The target was a universal stress protein from an unclassified Enterococcus, or possibly one domain of that protein. Its binding site centred on the last strand of the chain, together with the helix and loops leading into that strand and a neighbouring patch formed by residues near the N-terminus.

Target sequence: MNMYEKILVAVDGSKNAELALRHAVALAVKNDAELYILSIIDENAISHSSFAFSKVLAEEKELVRKEMEDHVDYAIDQGLTAVKPIVEIGNPKEYISSSVPTEENVDLIVIGATGKGRLTENAIGTTTNYVVQNAPCNVLVIKE

Starting design, an 84-residue minibinder: MSKKEKLKKLAKEEIENAEDLLSPNAILFFPKDVKDKDGDKYKVGFGLNDNGEIVAVLLPENPGEEPEIEEVDFELEDEEEEEQ

Predicted structure:
């Protein structure tokens, strides 16, 4: 039974995002689904002088590109044939909850319960909360 | 319809095709809002407890500074719930 055809997973280098990726890859293989792996560089989180912004951004893009290659390699190693990496610059909340799901007709979003740092066992990160509150489709939240 | 009955109905309609998504480490949220008797809105999710039983999870619309999930004391034991 094919429950989901297009799955989106958001990654940010955190442990919970890594768990979310592993879950999303397993689901995509089982459902023979397309998997979109989304990483967003949040320009507002880049601490710099405006003079150095372009250089810092370029370095961050290269780091994210290398990390994304590892994610795609992992997905292929698990048997997935339809994997599509997406790297964007902008607001993670908007890209994960609205822009990408709408443009690609995503029917499941997979995301870690928190990003970097963990406050309490039942805590939900602000990005994850926003995605759950605003997504047009089901959201699978992964926690340790 | 009571809050418990709404959650049980939603569980049957949405979870029936999604049970393999659930694990102790995974909560499945739906894009539907549920209101309580005071008019507060929640997103509803489902997860598994330590015994492998489906539990409902609520995420309030207005979480304050630190969003947290709230577990609902609710079990999908039988389809035959007593009417009183």
């Amino acid at each position: 039974m094919n429950m989901y055809e297009k799955i989106l997973v958001a990654v940010d280098g955190s442990k919970n995002a890594e768990l979310a990726l592993r879950h999303a890859v397993a689901l995509a293989v089982k459902n023979d689904a397309e998997l979109y792996i989304l990483s967003i560089i949040d320009e507002n989180a880049i601490s710099h002088s405006s003079f150095a912004f372009s250089k810092v951004l370029a370095e961050e893009k290269e780091l994210v590109r290398k990390e994304m290659e590892d994610h795609v390699d992992y997905a292929i190693d698990q048997g997935l044939t339809a994997v599509k990496p997406i790297v964007e610059i902008g607001n993670p909340k908007e890209y994960i909850s609205s822009s990408v799901p709408t443009e690609e007709n995503v029917d499941l979003i997979v995301i870690g319960a928190t990003g970097k740092g963990r406050l309490t066992e039942n805590a939900i990160g602000t990005t994850t909360n926003y995605v759950v509150q605003n997504a047009p489709c089901n959201v699978l939240v992964i926690k340790e | 319809m009571s809050k418990k009955e709404k959650l049980k109905k939603l569980a049957k309609e949405e979870i029936e095709n999604a049970e393999d998504l659930l694990s102790p480490n995974a909560i499945l949220f739906f894009p539907k809002d549920v209101k309580d008797k005071d008019g507060d809105k929640y997103k509803v999710g489902f997860g598994l407890n330590d015994n492998g039983e489906i539990v409902a999870v609520l995420l309030p619309e207005n979480p304050g500074e630190e969003p947290e999930i709230e577990e609902v004391d609710f079990e999908l034991e039988d389809e035959e719930e007593e009417e009183q």

Every structure and binding effect described here was a computational prediction, presumably a reasonable guess, but never measured.

In the starting model, the binder's first strand and the loop before it paired with the target's last strand. Binder Asn25, Ile27 and Phe29 made backbone hydrogen bonds with target Lys143, Val141 and Val139, respectively. On one flank, binder Asp20 and Leu21 met target Tyr4, Leu27 and Lys30. On the other, binder Lys43, Leu59 and Pro60 met the target helix bearing Asn129, Val132 and Gln133. Each variant was built on the current lead, the best design up to that point, and compared with it.

## Variant 1: L21Q

L21Q left predicted affinity about the same. Binder Leu21, in a loop, had rested against target Tyr4 and Leu27. Glutamine stayed against Tyr4 and hydrogen-bonded to it but lost Leu27, so a polar interaction may have offset a hydrophobic one. The starting design remained the current lead.

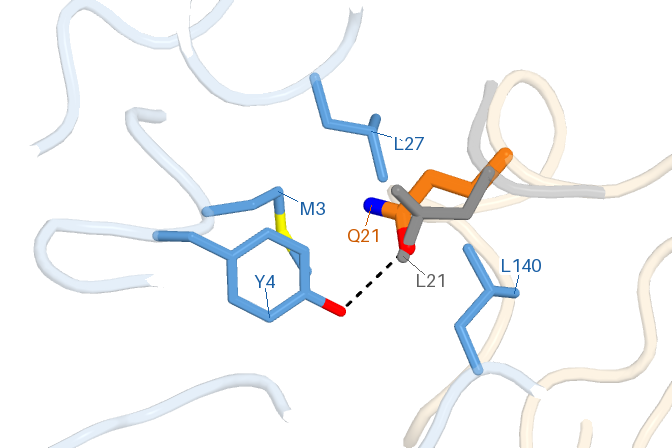
L21Q, with the old side chain in gray, the new one in orange, and target Met3, Tyr4, Leu27 and Leu140 in blue. Each close-up shows one of several predicted models, with close polar atoms joined by dashes; a bond that most other predictions lack is treated as absent in the text.

## Variant 2: I27M

Predicted affinity increased with I27M, and this variant became the current lead. The first-strand residue kept its backbone pairing with target Val141 but no longer lay against Lys143. Other contacts also disappeared, including the salt bridge from binder Asp20 to target Lys30. Flexible, unbranched methionine may have fitted beside the paired strands more easily than isoleucine, but the contacts did not explain the gain.

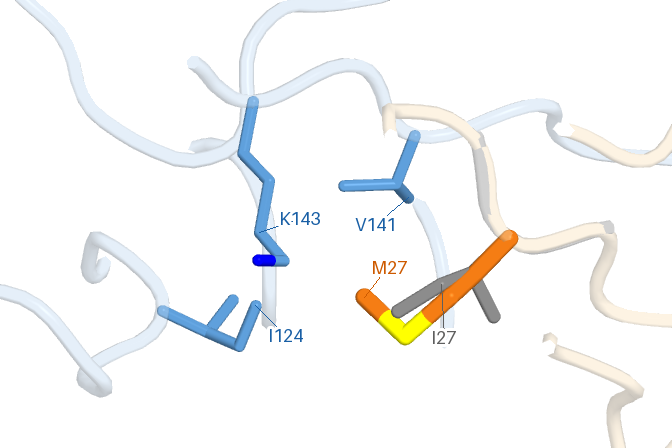
I27M beside target Ile124, Val141 and Lys143.

## Variant 3: E16K

The charge reversal E16K made no appreciable difference to predicted affinity and was not kept. Neither glutamate nor lysine at this binder loop position held a lasting contact with the target, which probably left the charge little to act on.

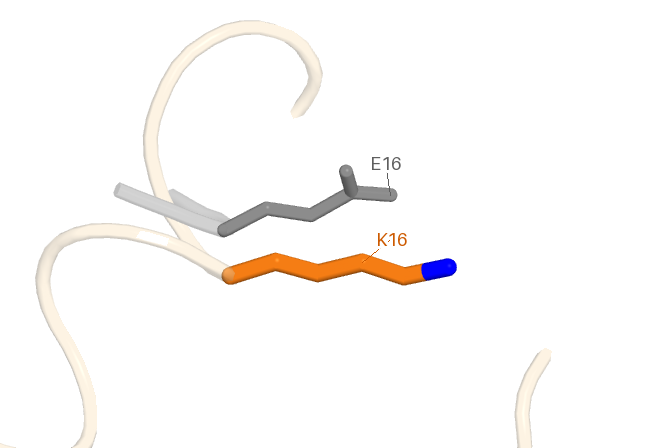
E16K, with no target residue near enough to be drawn.

## Variant 4: L28P

With L28P, predicted affinity held steady, and the current lead stayed in place. Both leucine and proline at this first-strand position touched target Leu140. Binder Leu21 also reached Leu140 in the variant, while some outlying contacts were lost. Proline lacks a backbone NH and often disrupts strands; it may have been tolerated because its neighbours, binder residues 27 and 29, supplied the pairing with the target.

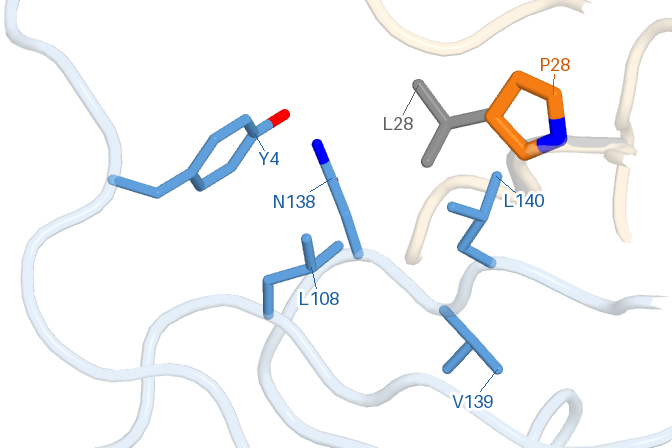
L28P among target Tyr4, Leu108, Asn138, Val139 and Leu140.

## Variant 5: P67V

P67V did not noticeably move predicted affinity and was set aside. In the current lead, this binder loop proline lay against target Ile124 and Asn129. Valine, also small and nonpolar, retained only Ile124, while the backbone of binder Pro60 gained a hydrogen bond to target Asn129, perhaps making up the difference.

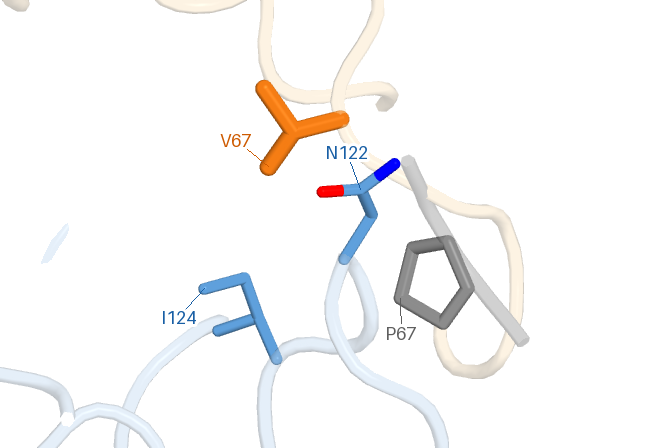
P67V near target Asn122 and Ile124, with the old binder laid onto the new pose.

## Variant 6: P67L

Predicted affinity was also essentially unchanged by P67L, so proline stayed. Leucine touched target Ile124 but not Asn129, and binder Ile69 lost its own contact with Ile124. Extra hydrophobic bulk apparently offered no net advantage here.

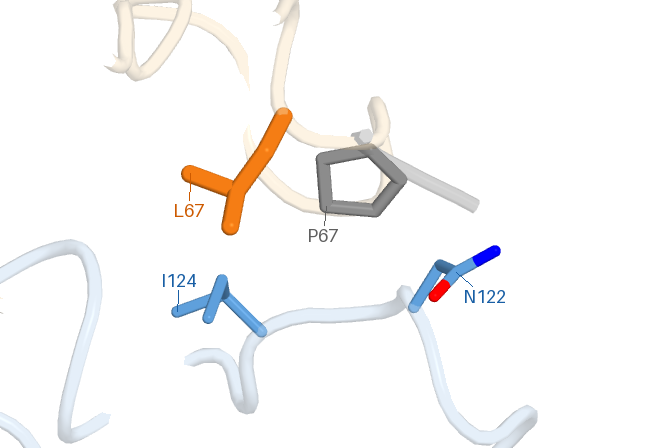
P67L beside target Asn122 and Ile124, with the old binder superimposed on the new pose.

## Variant 7: P31W

P31W caused a large decrease in predicted affinity and was rejected. Binder Pro31, just beyond the first strand, had nestled against target Pro136, Cys137 and Asn138. Tryptophan still touched Pro136 and Cys137, and its backbone hydrogen-bonded to Asn138. However, binder Phe30 lost target Asn138, binder Leu59 lost its hydrogen bond to target Gln133, and binder Ile69 left target Ile124.

Gains elsewhere, including the salt bridge from binder Asp20 to target Lys30, did not compensate. A plausible reading was that compact, rigid proline suited this target loop, whereas the bulky indole ring could be accommodated only by disturbing its surroundings.

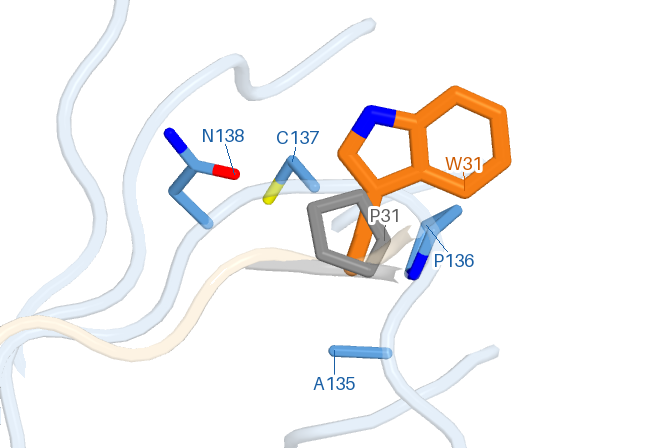
P31W against target Ala135, Pro136, Cys137 and Asn138.

## Variant 8: N25Q

Lengthening an amide side chain through N25Q gave much the same predicted affinity, and asparagine was retained. This binder loop residue kept its backbone pairing with target Lys143. Its side chain gave up a hydrogen bond to the Lys143 backbone and instead touched target His23, suggesting that the side-chain bond was replaceable.

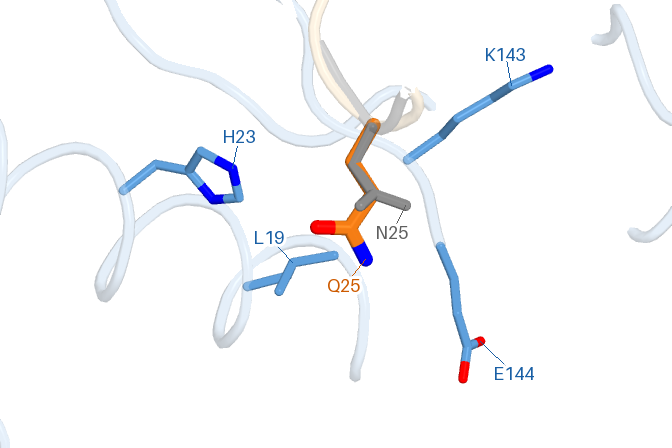
N25Q with target Leu19, His23, Lys143 and Glu144.

## Variant 9: E66R

E66R was neutral for predicted affinity and was not carried forward. Binder Glu66, in a loop, had no persistent target contact in the current lead, and arginine found none either. As at binder position 16, reversing a charge without a partner seemed to matter little.

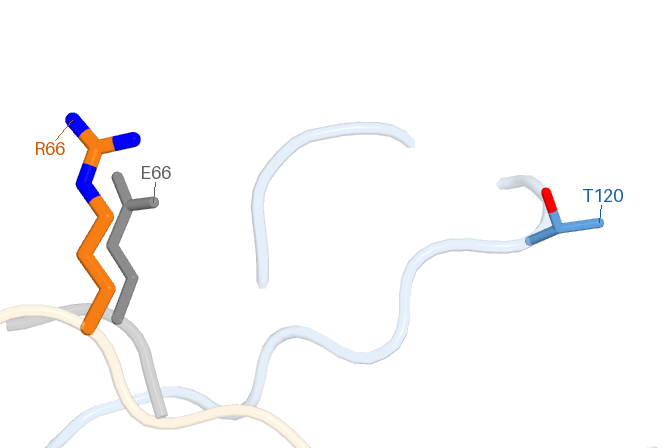
E66R near target Thr120.

## Variant 10: D20E

Predicted affinity stayed about level with D20E, leaving the current lead unchanged. Binder Asp20 had only grazed target Lys30 from its loop, whereas the longer glutamate formed a salt bridge with it. Binder Asn25 also gained a hydrogen bond to the backbone of target Glu144. Surface salt bridges often yield little because both charges must shed favourable interactions with water, which may have applied here.

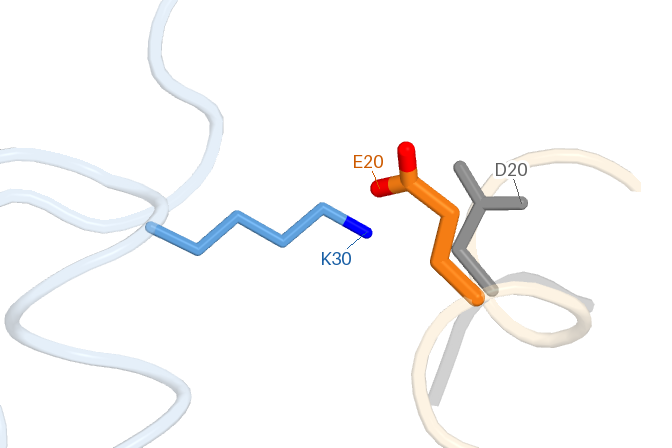
D20E and target Lys30.

## Variant 11: P67G

Removing a side chain with P67G brought no real change in predicted affinity, and the mutation was dropped. Proline's packing against target Ile124 and Asn129 gave way to a backbone hydrogen bond with Ile124. Binder Glu65 and Glu66 picked up target Asn129 and Thr126, respectively, while binder Leu59 lost its bond to target Gln133. The loop appeared to have exchanged one comparable set of contacts for another.

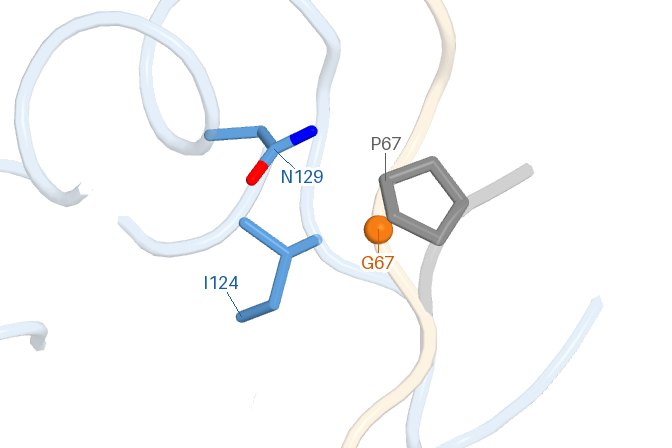
P67G next to target Ile124 and Asn129.

## Variant 12: P67M

P67M roughly matched the current lead in predicted affinity and did not replace it. Methionine kept target Ile124 and traded Asn129 for Asn122, which it engaged through both packing and a backbone hydrogen bond. Binder Ile69 lost target Ile124. With valine, leucine, glycine and methionine all performing like proline, this position seemed to have no strong side-chain preference.

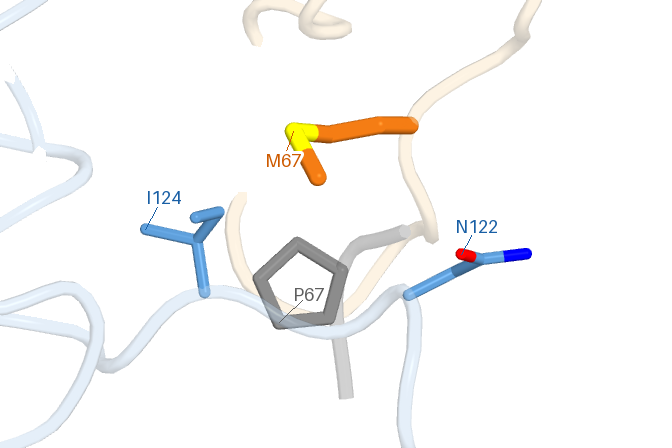
P67M near target Asn122 and Ile124, with the old binder overlaid on the new pose.

## Variant 13: M27D

Predicted affinity decreased sharply with M27D, so methionine was kept. Aspartate lost the backbone pairing with target Val141 and only brushed that residue, His23, Leu140 and Ile142. The binder shifted: its Ala26 replaced Asn25 as the partner of target Lys143, and its Leu28 took over target Val141.

The strand pairing had thus slipped by one residue. Aspartate is a poor strand former, and its charge is costly to bury among nonpolar side chains, so either property could have disfavoured the original alignment.

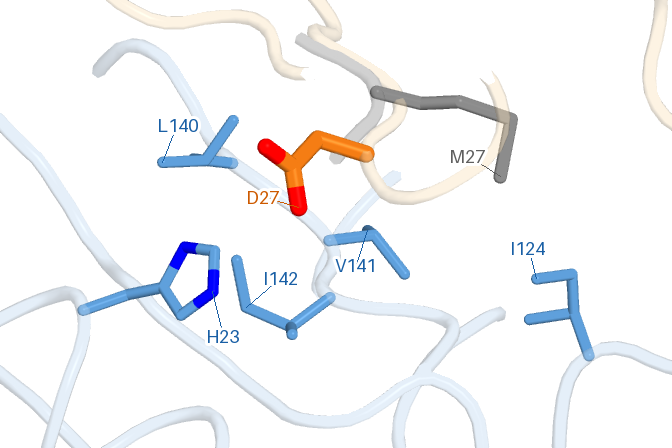
M27D among target His23, Ile124, Leu140, Val141 and Ile142.

## Variant 14: N17Q

N17Q had little effect on predicted affinity and was not adopted. Binder Asn17, in a loop, had no stable target contact in the current lead, while the longer glutamine hydrogen-bonded to target Asn138. Binder Ala26 meanwhile lost target Leu140. As with D20E, an added peripheral polar contact came without an evident benefit.

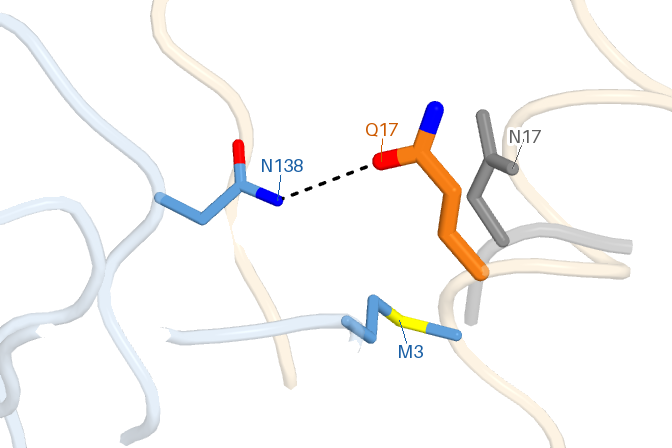
N17Q with target Met3 and Asn138.

## Variant 15: G47M

G47M increased predicted affinity and joined I27M in the current lead. Glycine, in the binder's third strand, had made no sustained target contact, and methionine only just reached target Lys143. More changed elsewhere: binder Asp20 regained its salt bridge with target Lys30, and binder Pro24 and Asn25 gained hydrogen bonds to target Lys143 and Glu144, respectively. Binder Ala26, Pro67 and Ile69 each lost some packing.

With so little direct contact, the benefit may have been indirect. Methionine favours strands more than glycine does, and it could have filled space that supported the binder's contact loop.

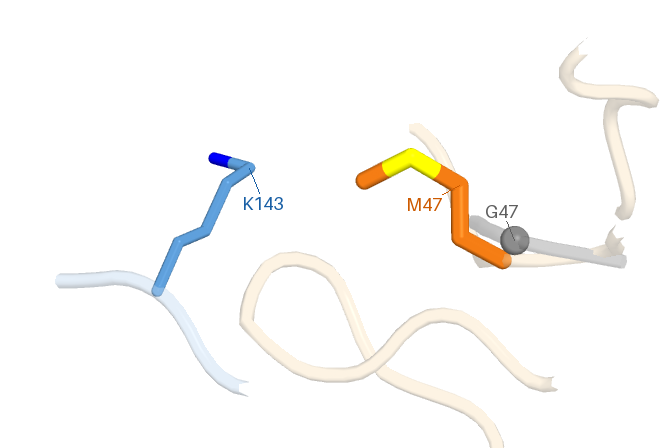
G47M near target Lys143.

## Variant 16: N62G

A decrease in predicted affinity followed N62G, which was discarded. Binder Asn62, in the loop after the fourth strand, had lightly touched target Asn129, and glycine held no contact. Binder Pro31 lost target Asn138, although binder Ala26, Met47 and Pro67 gained contacts. These exchanges did not clearly explain the decrease; glycine may have made the loop too flexible.

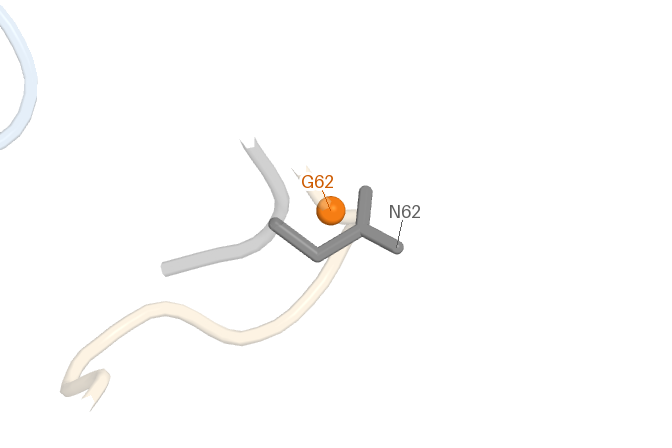
N62G, with no target residue close enough to show.

## Variant 17: F29S

F29S left predicted affinity roughly where it was, and the current lead stood. Binder Phe29, in the first strand, had pressed against target Val132 and Val141. Serine lost that packing but preserved the backbone pairing with target Val139 and added a side-chain hydrogen bond to the same backbone. Binder Leu59 also lost target Asn129 and Val132. Tolerance of these losses suggested that the pairing mattered more than the ring, or that the new bond compensated.

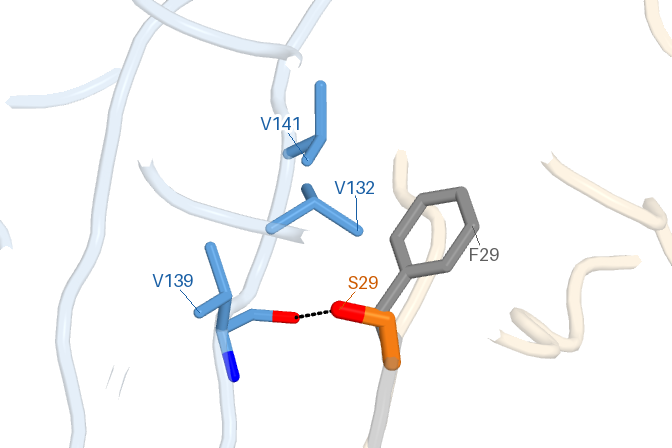
F29S beside target Val132, Val139 and Val141.

## The final design and its lessons

The best design overall was variant 15, carrying I27M+G47M. Its predicted affinity had increased over the starting design, and its interface was modelled with confidence.

Final sequence: MSKKEKLKKLAKEEIENAEDLLSPNAMLFFPKDVKDKDGDKYKVGFMLNDNGEIVAVLLPENPGEEPEIEEVDFELEDEEEEEQ

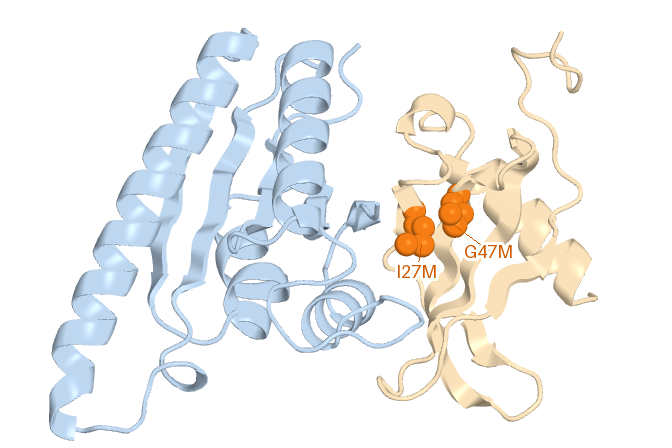
The whole final complex, with the target in pale blue, the binder in pale orange and the side chains of I27M+G47M as orange spheres.

The predictions favoured a binder whose residues 25, 27 and 29 paired through their backbones with target Lys143, Val141 and Val139. Position 27 was best served by a nonpolar side chain, methionine ahead of isoleucine, while 25 accepted either amide and 29 accepted phenylalanine or serine. Around that core, the models preferred compact proline at binder position 31, against target Pro136 to Asn138, and methionine over glycine at binder position 47. Binder Lys43, Leu59 and Pro60 covered the target helix around Val132 and Gln133, though their side-chain needs went untested.

Extra polar contacts at the rim, charge reversals away from the target and substitutions at binder position 67 offered no predicted gain. The changes to avoid in the binder, by these predictions, were aspartate at 27, a bulky ring such as tryptophan at 31 and, less severely, glycine at 62.